Fitting a nanobody to a KfrA DNA-binding domain

How should a binder cover a surface where nonpolar side chains and exposed backbone lie beside charged groups? That is the problem posed by this site on the KfrA N-terminal DNA-binding domain-containing protein of Noviherbaspirillum pedocola.

Target sequence: MDAATRAKRANIKKPTSMEDALMNRRRLQDMMEGAVLSDVQAACLLMEESGRPCGVRTLQHWLKGDASKVSNRCPDWAVLALEQGLKKRLPS

Starting nanobody: QVQLVESGGGSVQAGGSLRLSCAASGVTDGIDMMGWFRQAPGKQREFVAAIVIRDGSTYYADSVKGRFTITRDNAKNTMYLQMDSLKPEDTAVYYCNAEVEESPGEIADYWGQGTQVTVSS

A model of the two together, with the target as the first chain:
Amino acid sequence: MDAATRAKRANIKKPTSMEDALMNRRRLQDMMEGAVLSDVQAACLLMEESGRPCGVRTLQHWLKGDASKVSNRCPDWAVLALEQGLKKRLPS
Amino acid sequence: QVQLVESGGGSVQAGGSLRLSCAASGVTDGIDMMGWFRQAPGKQREFVAAIVIRDGSTYYADSVKGRFTITRDNAKNTMYLQMDSLKPEDTAVYYCNAEVEESPGEIADYWGQGTQVTVSS
Repeated sequence: MDAATRAKRANIKKPTSMEDALMNRRRLQDMMEGAVLSDVQAACLLMEESGRPCGVRTLQHWLKGDASKVSNRCPDWAVLALEQGLKKRLPS
Repeated sequence: QVQLVESGGGSVQAGGSLRLSCAASGVTDGIDMMGWFRQAPGKQREFVAAIVIRDGSTYYADSVKGRFTITRDNAKNTMYLQMDSLKPEDTAVYYCNAEVEESPGEIADYWGQGTQVTVSS
């Protein structure tokens, strides 16, 4: 599913809700477990795919923090970036 | 609260080497990670390398693995990027970044001003 299709489904103007953040958290956790990625490995893959800083503490807050705090909410872009990074590393 | 100053950029021929430095000052005890990013004109910013302060782990973009080495001198609060076997594709402005947890869940990114690296064929 391309980024434009995901954006249309998610209504790209909507900020990340707590519910969406918890769904994103679960998806990140599932991908990390399936690919046997440490927090540091996942953070680095996110940085490589996005060109954005994503330190281990940022990632840990997305995975474990109180999602009522907006700063702990895992954004949609992180899920997309990790998914794309893993596709590049796992040839079909 | 954190200031980052890059140095060491310049012009070299392909196959040459450069060493970049990033000196951190200010309130530095919250720095969790330091790294290098680069941006060529008209291109998206690209991750280059990072070092995790707590355990010294290092990570590199695939495009620079085996050619670039990131290190840190704890005594000087300074991070280095040794760039060997430089290619014209490495031409960019290189930025130092520090991620700082200033309070629980409050992550701030600090950036240096950038240093130009130009690699001619």

Every structure and binding outcome here comes from computer prediction, not from experiment. Each candidate makes replacements in the binder and is compared with the template, the best design so far. Numbering is sequential along each chain, not by an antibody scheme.

With Y to F at position 59, in CDR2, does the nanobody hold its target more tightly or more loosely?

Result: More tightly, by prediction, and this becomes the template. Tyrosine touches target V40 and C44; phenylalanine, in a shifted pose, also reaches A43 and M47. Losing the hydroxyl probably suits this nonpolar helix face.

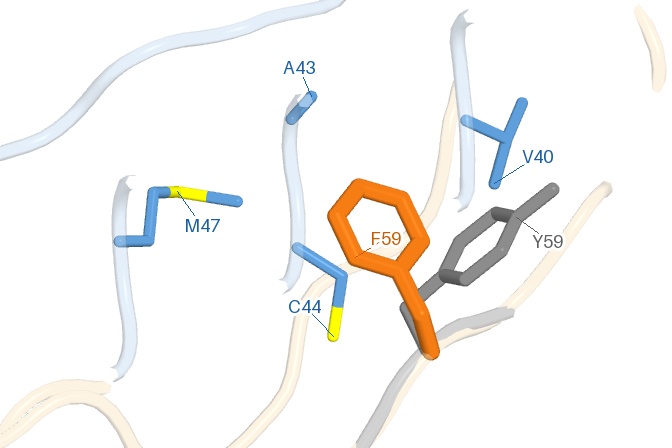
Y to F at position 59, with the old binder overlaid on the new pose, the old side chain gray, the new orange, and target V40, A43, C44 and M47 blue. These views use one predicted model apiece and draw its polar contacts as dashes; a bond that most other predictions lack is treated as absent in the text.

Would G to Y at position 105 with Y to Q at position 110 be an upgrade?

Result: No, a predicted downgrade. In CDR3, Y105 keeps the backbone hydrogen bond to target S71 and adds contact with H61, K69 and N72. However, Q110 loses target R6, and hydrogen bonds to H61 and K69 disappear.

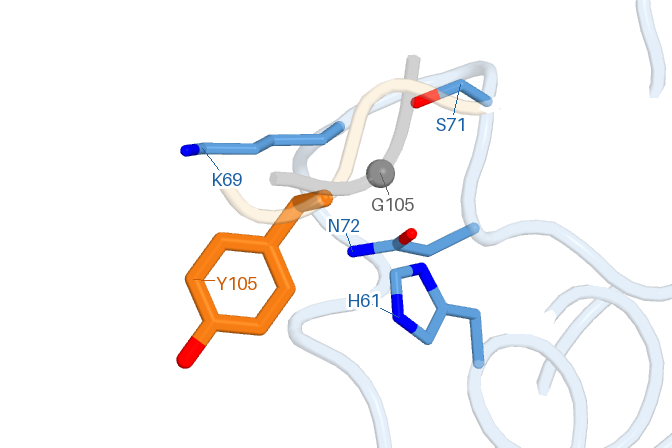
G to Y at position 105, with target H61, K69, S71 and N72.

Do V to R at position 52 and E to A at position 101 disrupt association?

Result: No, modelled association is about the same. A101 gives up a salt bridge to target R57 and a hydrogen bond to H61. Binder D32 pairs with R57 instead, and the new arginine rests against target V56, perhaps compensating.

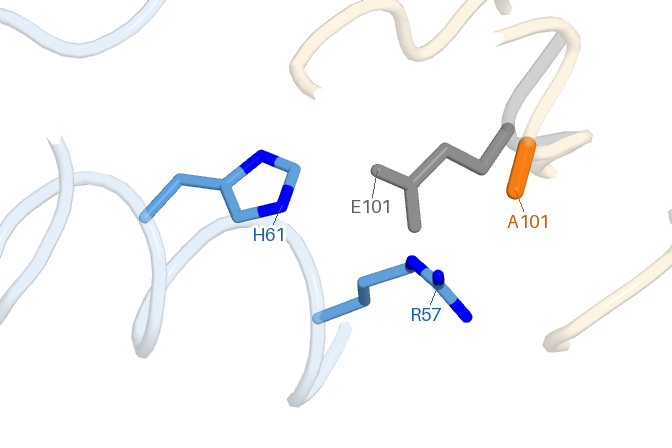
E to A at position 101, with target R57 and H61.

Is binding stronger or weaker with F to K at position 59 and G to Y at position 105?

Result: Predicted binding is far weaker. Lysine loses target A43 and M47 and brings charge to a nonpolar patch. Y105 touches target K69, whose hydrogen bond to binder P104 is lost. Either replacement could be responsible.

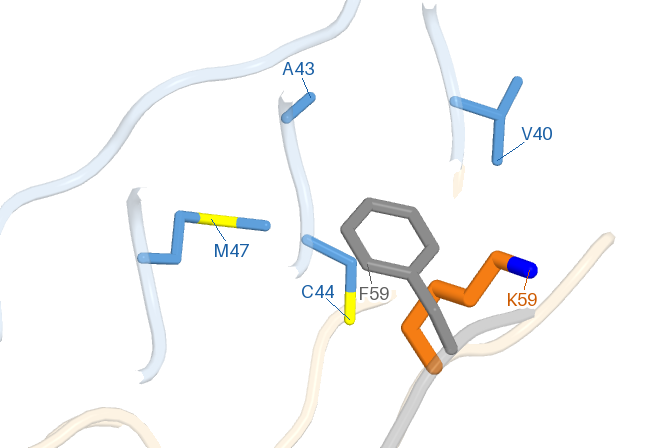
F to K at position 59, with target V40, A43, C44 and M47.

Suppose a candidate carries D to N at position 32 and P to A at position 104. Is that an upgrade?

Result: No, more of a wash in the prediction. N32 still lies against target R57, and A104 preserves the hydrogen bond to target K69, plausibly because it uses the binder's backbone.

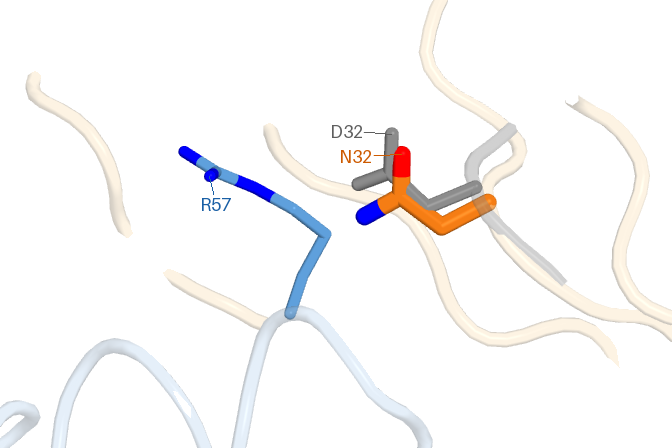
D to N at position 32, with target R57.

Is association disrupted by F to Y at position 59 with N to D at position 97?

Result: Yes, severe disruption is predicted. Tyrosine loses target A43 and M47. D97 still meets target P53, but placing a charge against that nonpolar ring may be costly.

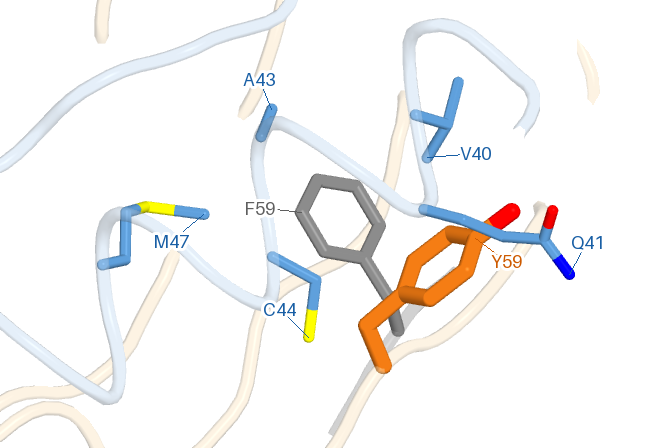
F to Y at position 59, with target V40, Q41, A43, C44 and M47.

Does binding improve or drop with M to L at position 33 and G to A at position 105?

Result: Computed binding drops steeply. Branched leucine keeps target G55 but loses M47, which the longer methionine reaches. A105 retains the backbone bond to target S71, though its methyl group might constrain the loop.

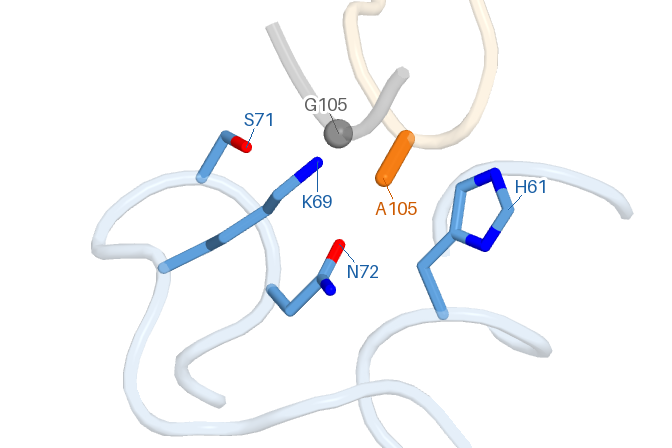
G to A at position 105, with target H61, K69, S71 and N72.

Would S to T at position 57 with F to Y at position 59 be a step up?

Result: No, expected binding is about level. T57 grazes target V40, and this time tyrosine keeps target M47 while losing A43, which may soften its cost.

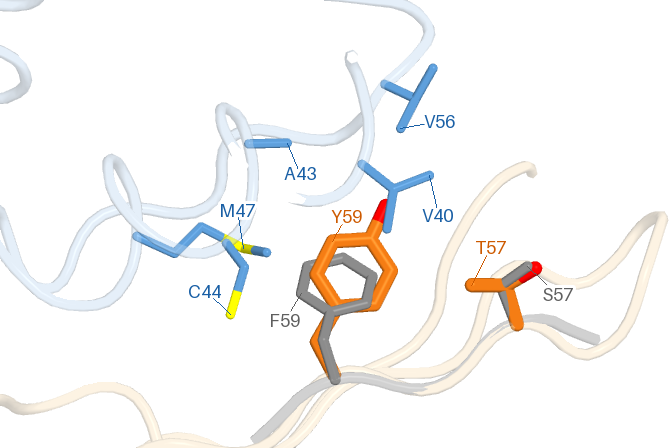
S to T at position 57 and F to Y at position 59, with target V40, A43, C44, M47 and V56.

Do N to S at position 97 and G to V at position 105 disrupt association?

Result: Yes, heavily, in the model. The shorter serine loses target P53. Valine touches target K69 but forfeits the backbone bond to S71, and nearby hydrogen bonds to H61 and K69 also go.

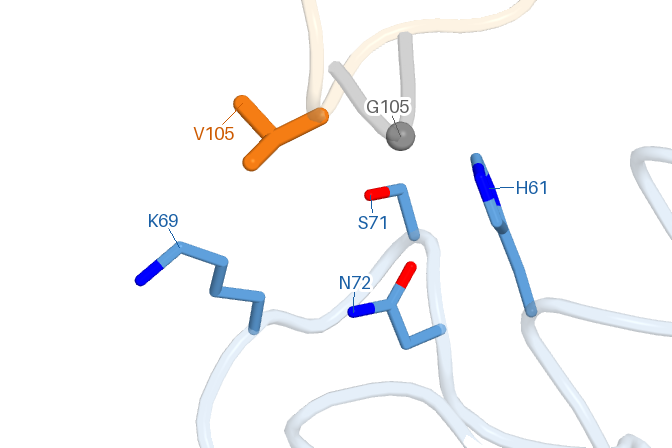
G to V at position 105, with target H61, K69, S71 and N72.

Does a candidate with V to M at position 52 and D to W at position 109 bind better or worse?

Result: Predicted binding improves, and both replacements join the template. Where valine only brushes target V56, methionine settles against G55 and V56. Tryptophan stays on target P53 but sacrifices a salt bridge to R9 and a backbone bond to A7. Added nonpolar surface may outweigh those losses.

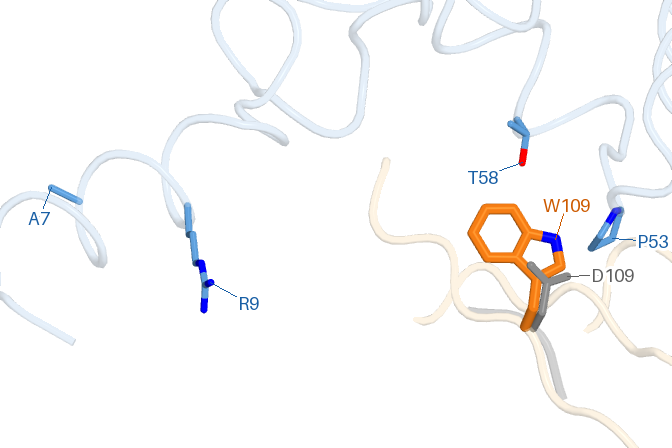
D to W at position 109, with target A7, R9, P53 and T58.

Suppose we make F to Y at position 59 and I to E at position 107. Is that an upgrade?

Result: No, a large predicted downgrade. Either ring touches target V40 and C44 in this template. Glutamate brings charge near target R57, T58 and H61, while binder E101 loses its hold on H61.

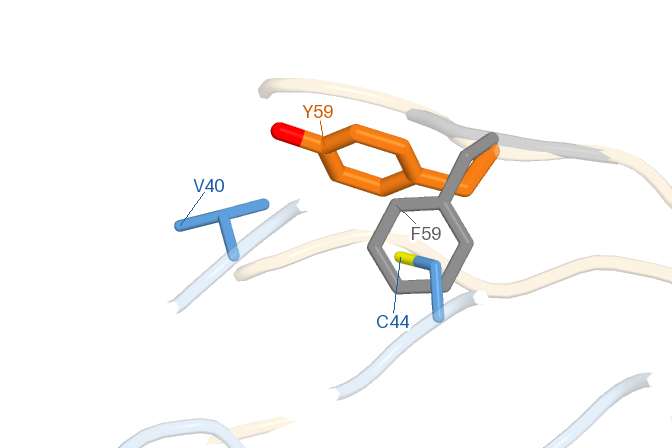
F to Y at position 59, with the old binder overlaid on the new pose beside target V40 and C44.

Does E to H at position 106 with I to E at position 107 disrupt association?

Result: Yes, modelled association is much weaker. Histidine loses the salt bridge to target K69, and E107 only skims target T58 and H61. Binder N97, E99 and E101 also lose interactions.

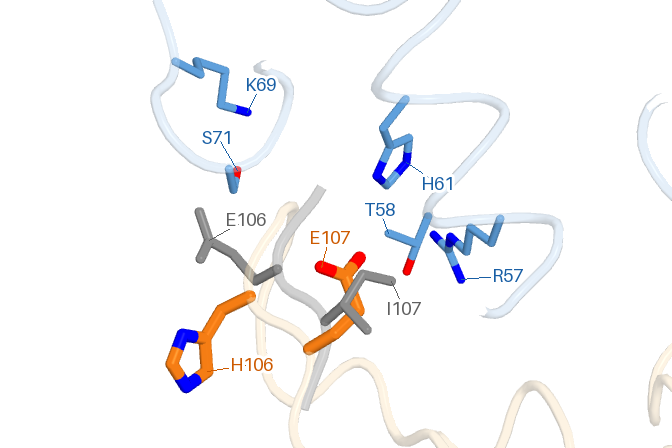
E to H at position 106 and I to E at position 107, with target R57, T58, H61, K69 and S71.

Is I to E at position 107 better or worse on its own?

Result: Far worse, by prediction. Glutamate makes closer contact with target R57 and T58, yet forms no salt bridge, and binder E101 stops resting against target H61. Partly burying an unpaired charge is a plausible penalty.

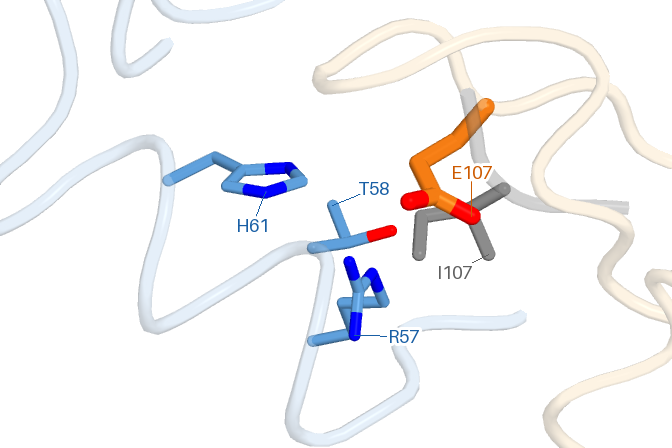
I to E at position 107, with target R57, T58 and H61.

Would I to M at position 53 with E to H at position 106 be an upgrade?

Result: No, a major computed downgrade. Binder position 53 has no lasting target contact either way. Histidine again loses the salt bridge to target K69, and binder P104 loses its bond there, pointing tentatively to position 106.

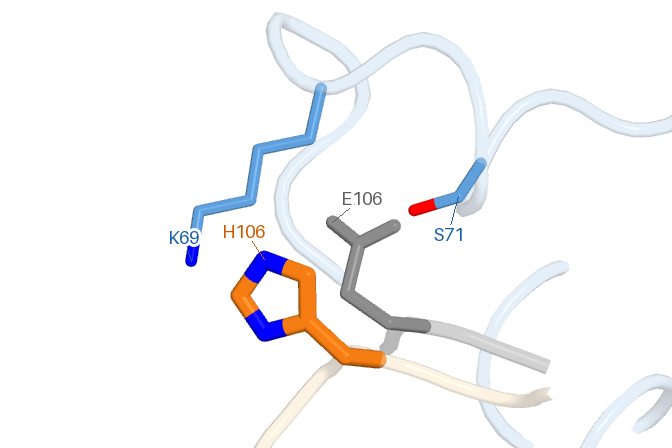
E to H at position 106, with target K69 and S71.

Is association disrupted by M to E at position 33 with I to L at position 107?

Result: Yes, it is predicted to suffer greatly. E33 gains a hydrogen bond to the backbone of target V56 but abandons M47 and P53, probably a poor trade. Leucine sits against target T58 and H61, and its share of the effect is unknown.

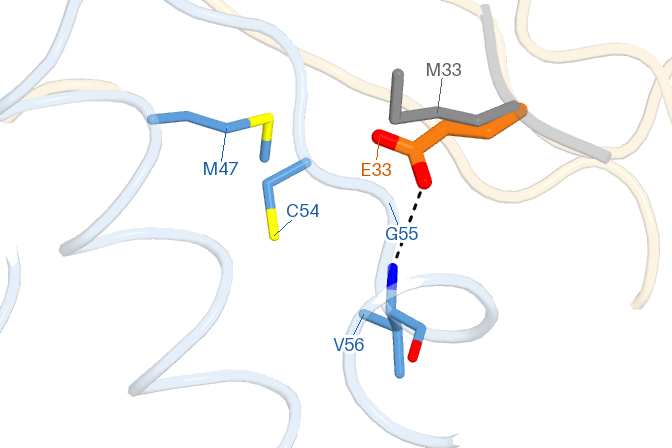
M to E at position 33, with the old binder overlaid on the new pose beside target M47, C54, G55 and V56.

With D to G at position 55 and F to P at position 59, does affinity rise or fall?

Result: Modelled affinity rises, and both replacements enter the template. Proline keeps target V40 and C44, and binder S57 now meets V40, suggesting that an aromatic ring is unnecessary here. Binder position 55 has no stable contact before or after, so the contacts explain the gain only partly.

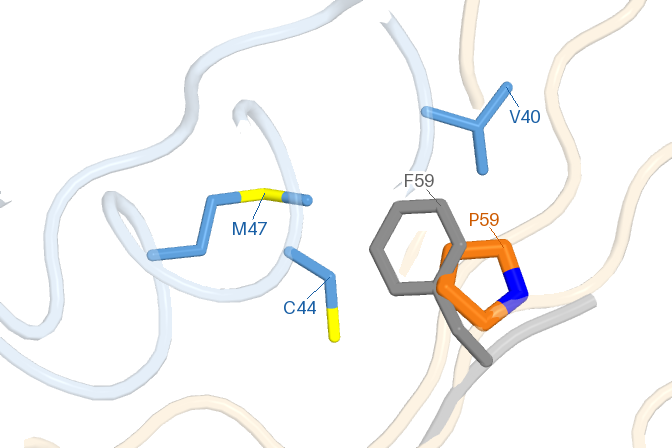
F to P at position 59, with target V40, C44 and M47.

This last candidate is the best overall, with far better predicted binding than the start. Its new residues are M52, G55, P59 and W109.

Final nanobody: QVQLVESGGGSVQAGGSLRLSCAASGVTDGIDMMGWFRQAPGKQREFVAAIMIRGGSTPYADSVKGRFTITRDNAKNTMYLQMDSLKPEDTAVYYCNAEVEESPGEIAWYWGQGTQVTVSS

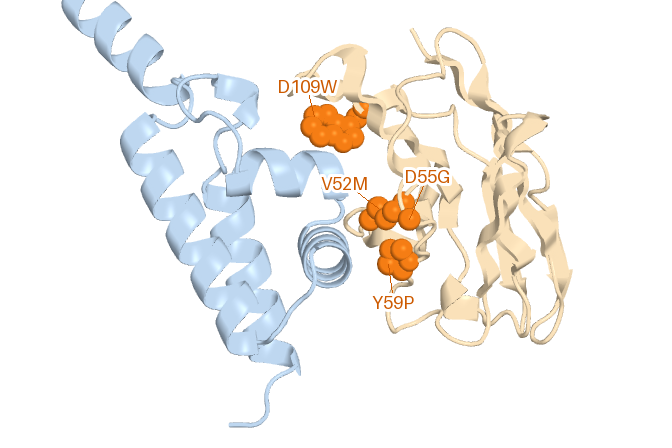
The final complex, with the target pale blue, the binder pale orange and side chains that differ from the start as orange spheres.

The predictions favor nonpolar cover for the target's stretch from V40 to V56. Binder M33, F37, W109 and W111 gather around target P53 alongside the binder's neutral N97, while binder F47 meets target M47 and binder M52 reaches target V56. Against target V40 and C44, binder position 59 does best with phenylalanine or proline. The final replacements arrive in pairs, so none earns individual credit.

The predictions also favor keeping CDR3's polar links: binder E99 to target G55 and T58, binder E106 to target K69, and the backbone of binder G105 to target S71. Target R57 appears to accept an acidic partner at either binder position 32 or 101. The clearest thing to avoid is glutamate in place of binder I107. Paired replacements also caution against charge at binder positions 33, 59 and 97, and anything larger than glycine at 105.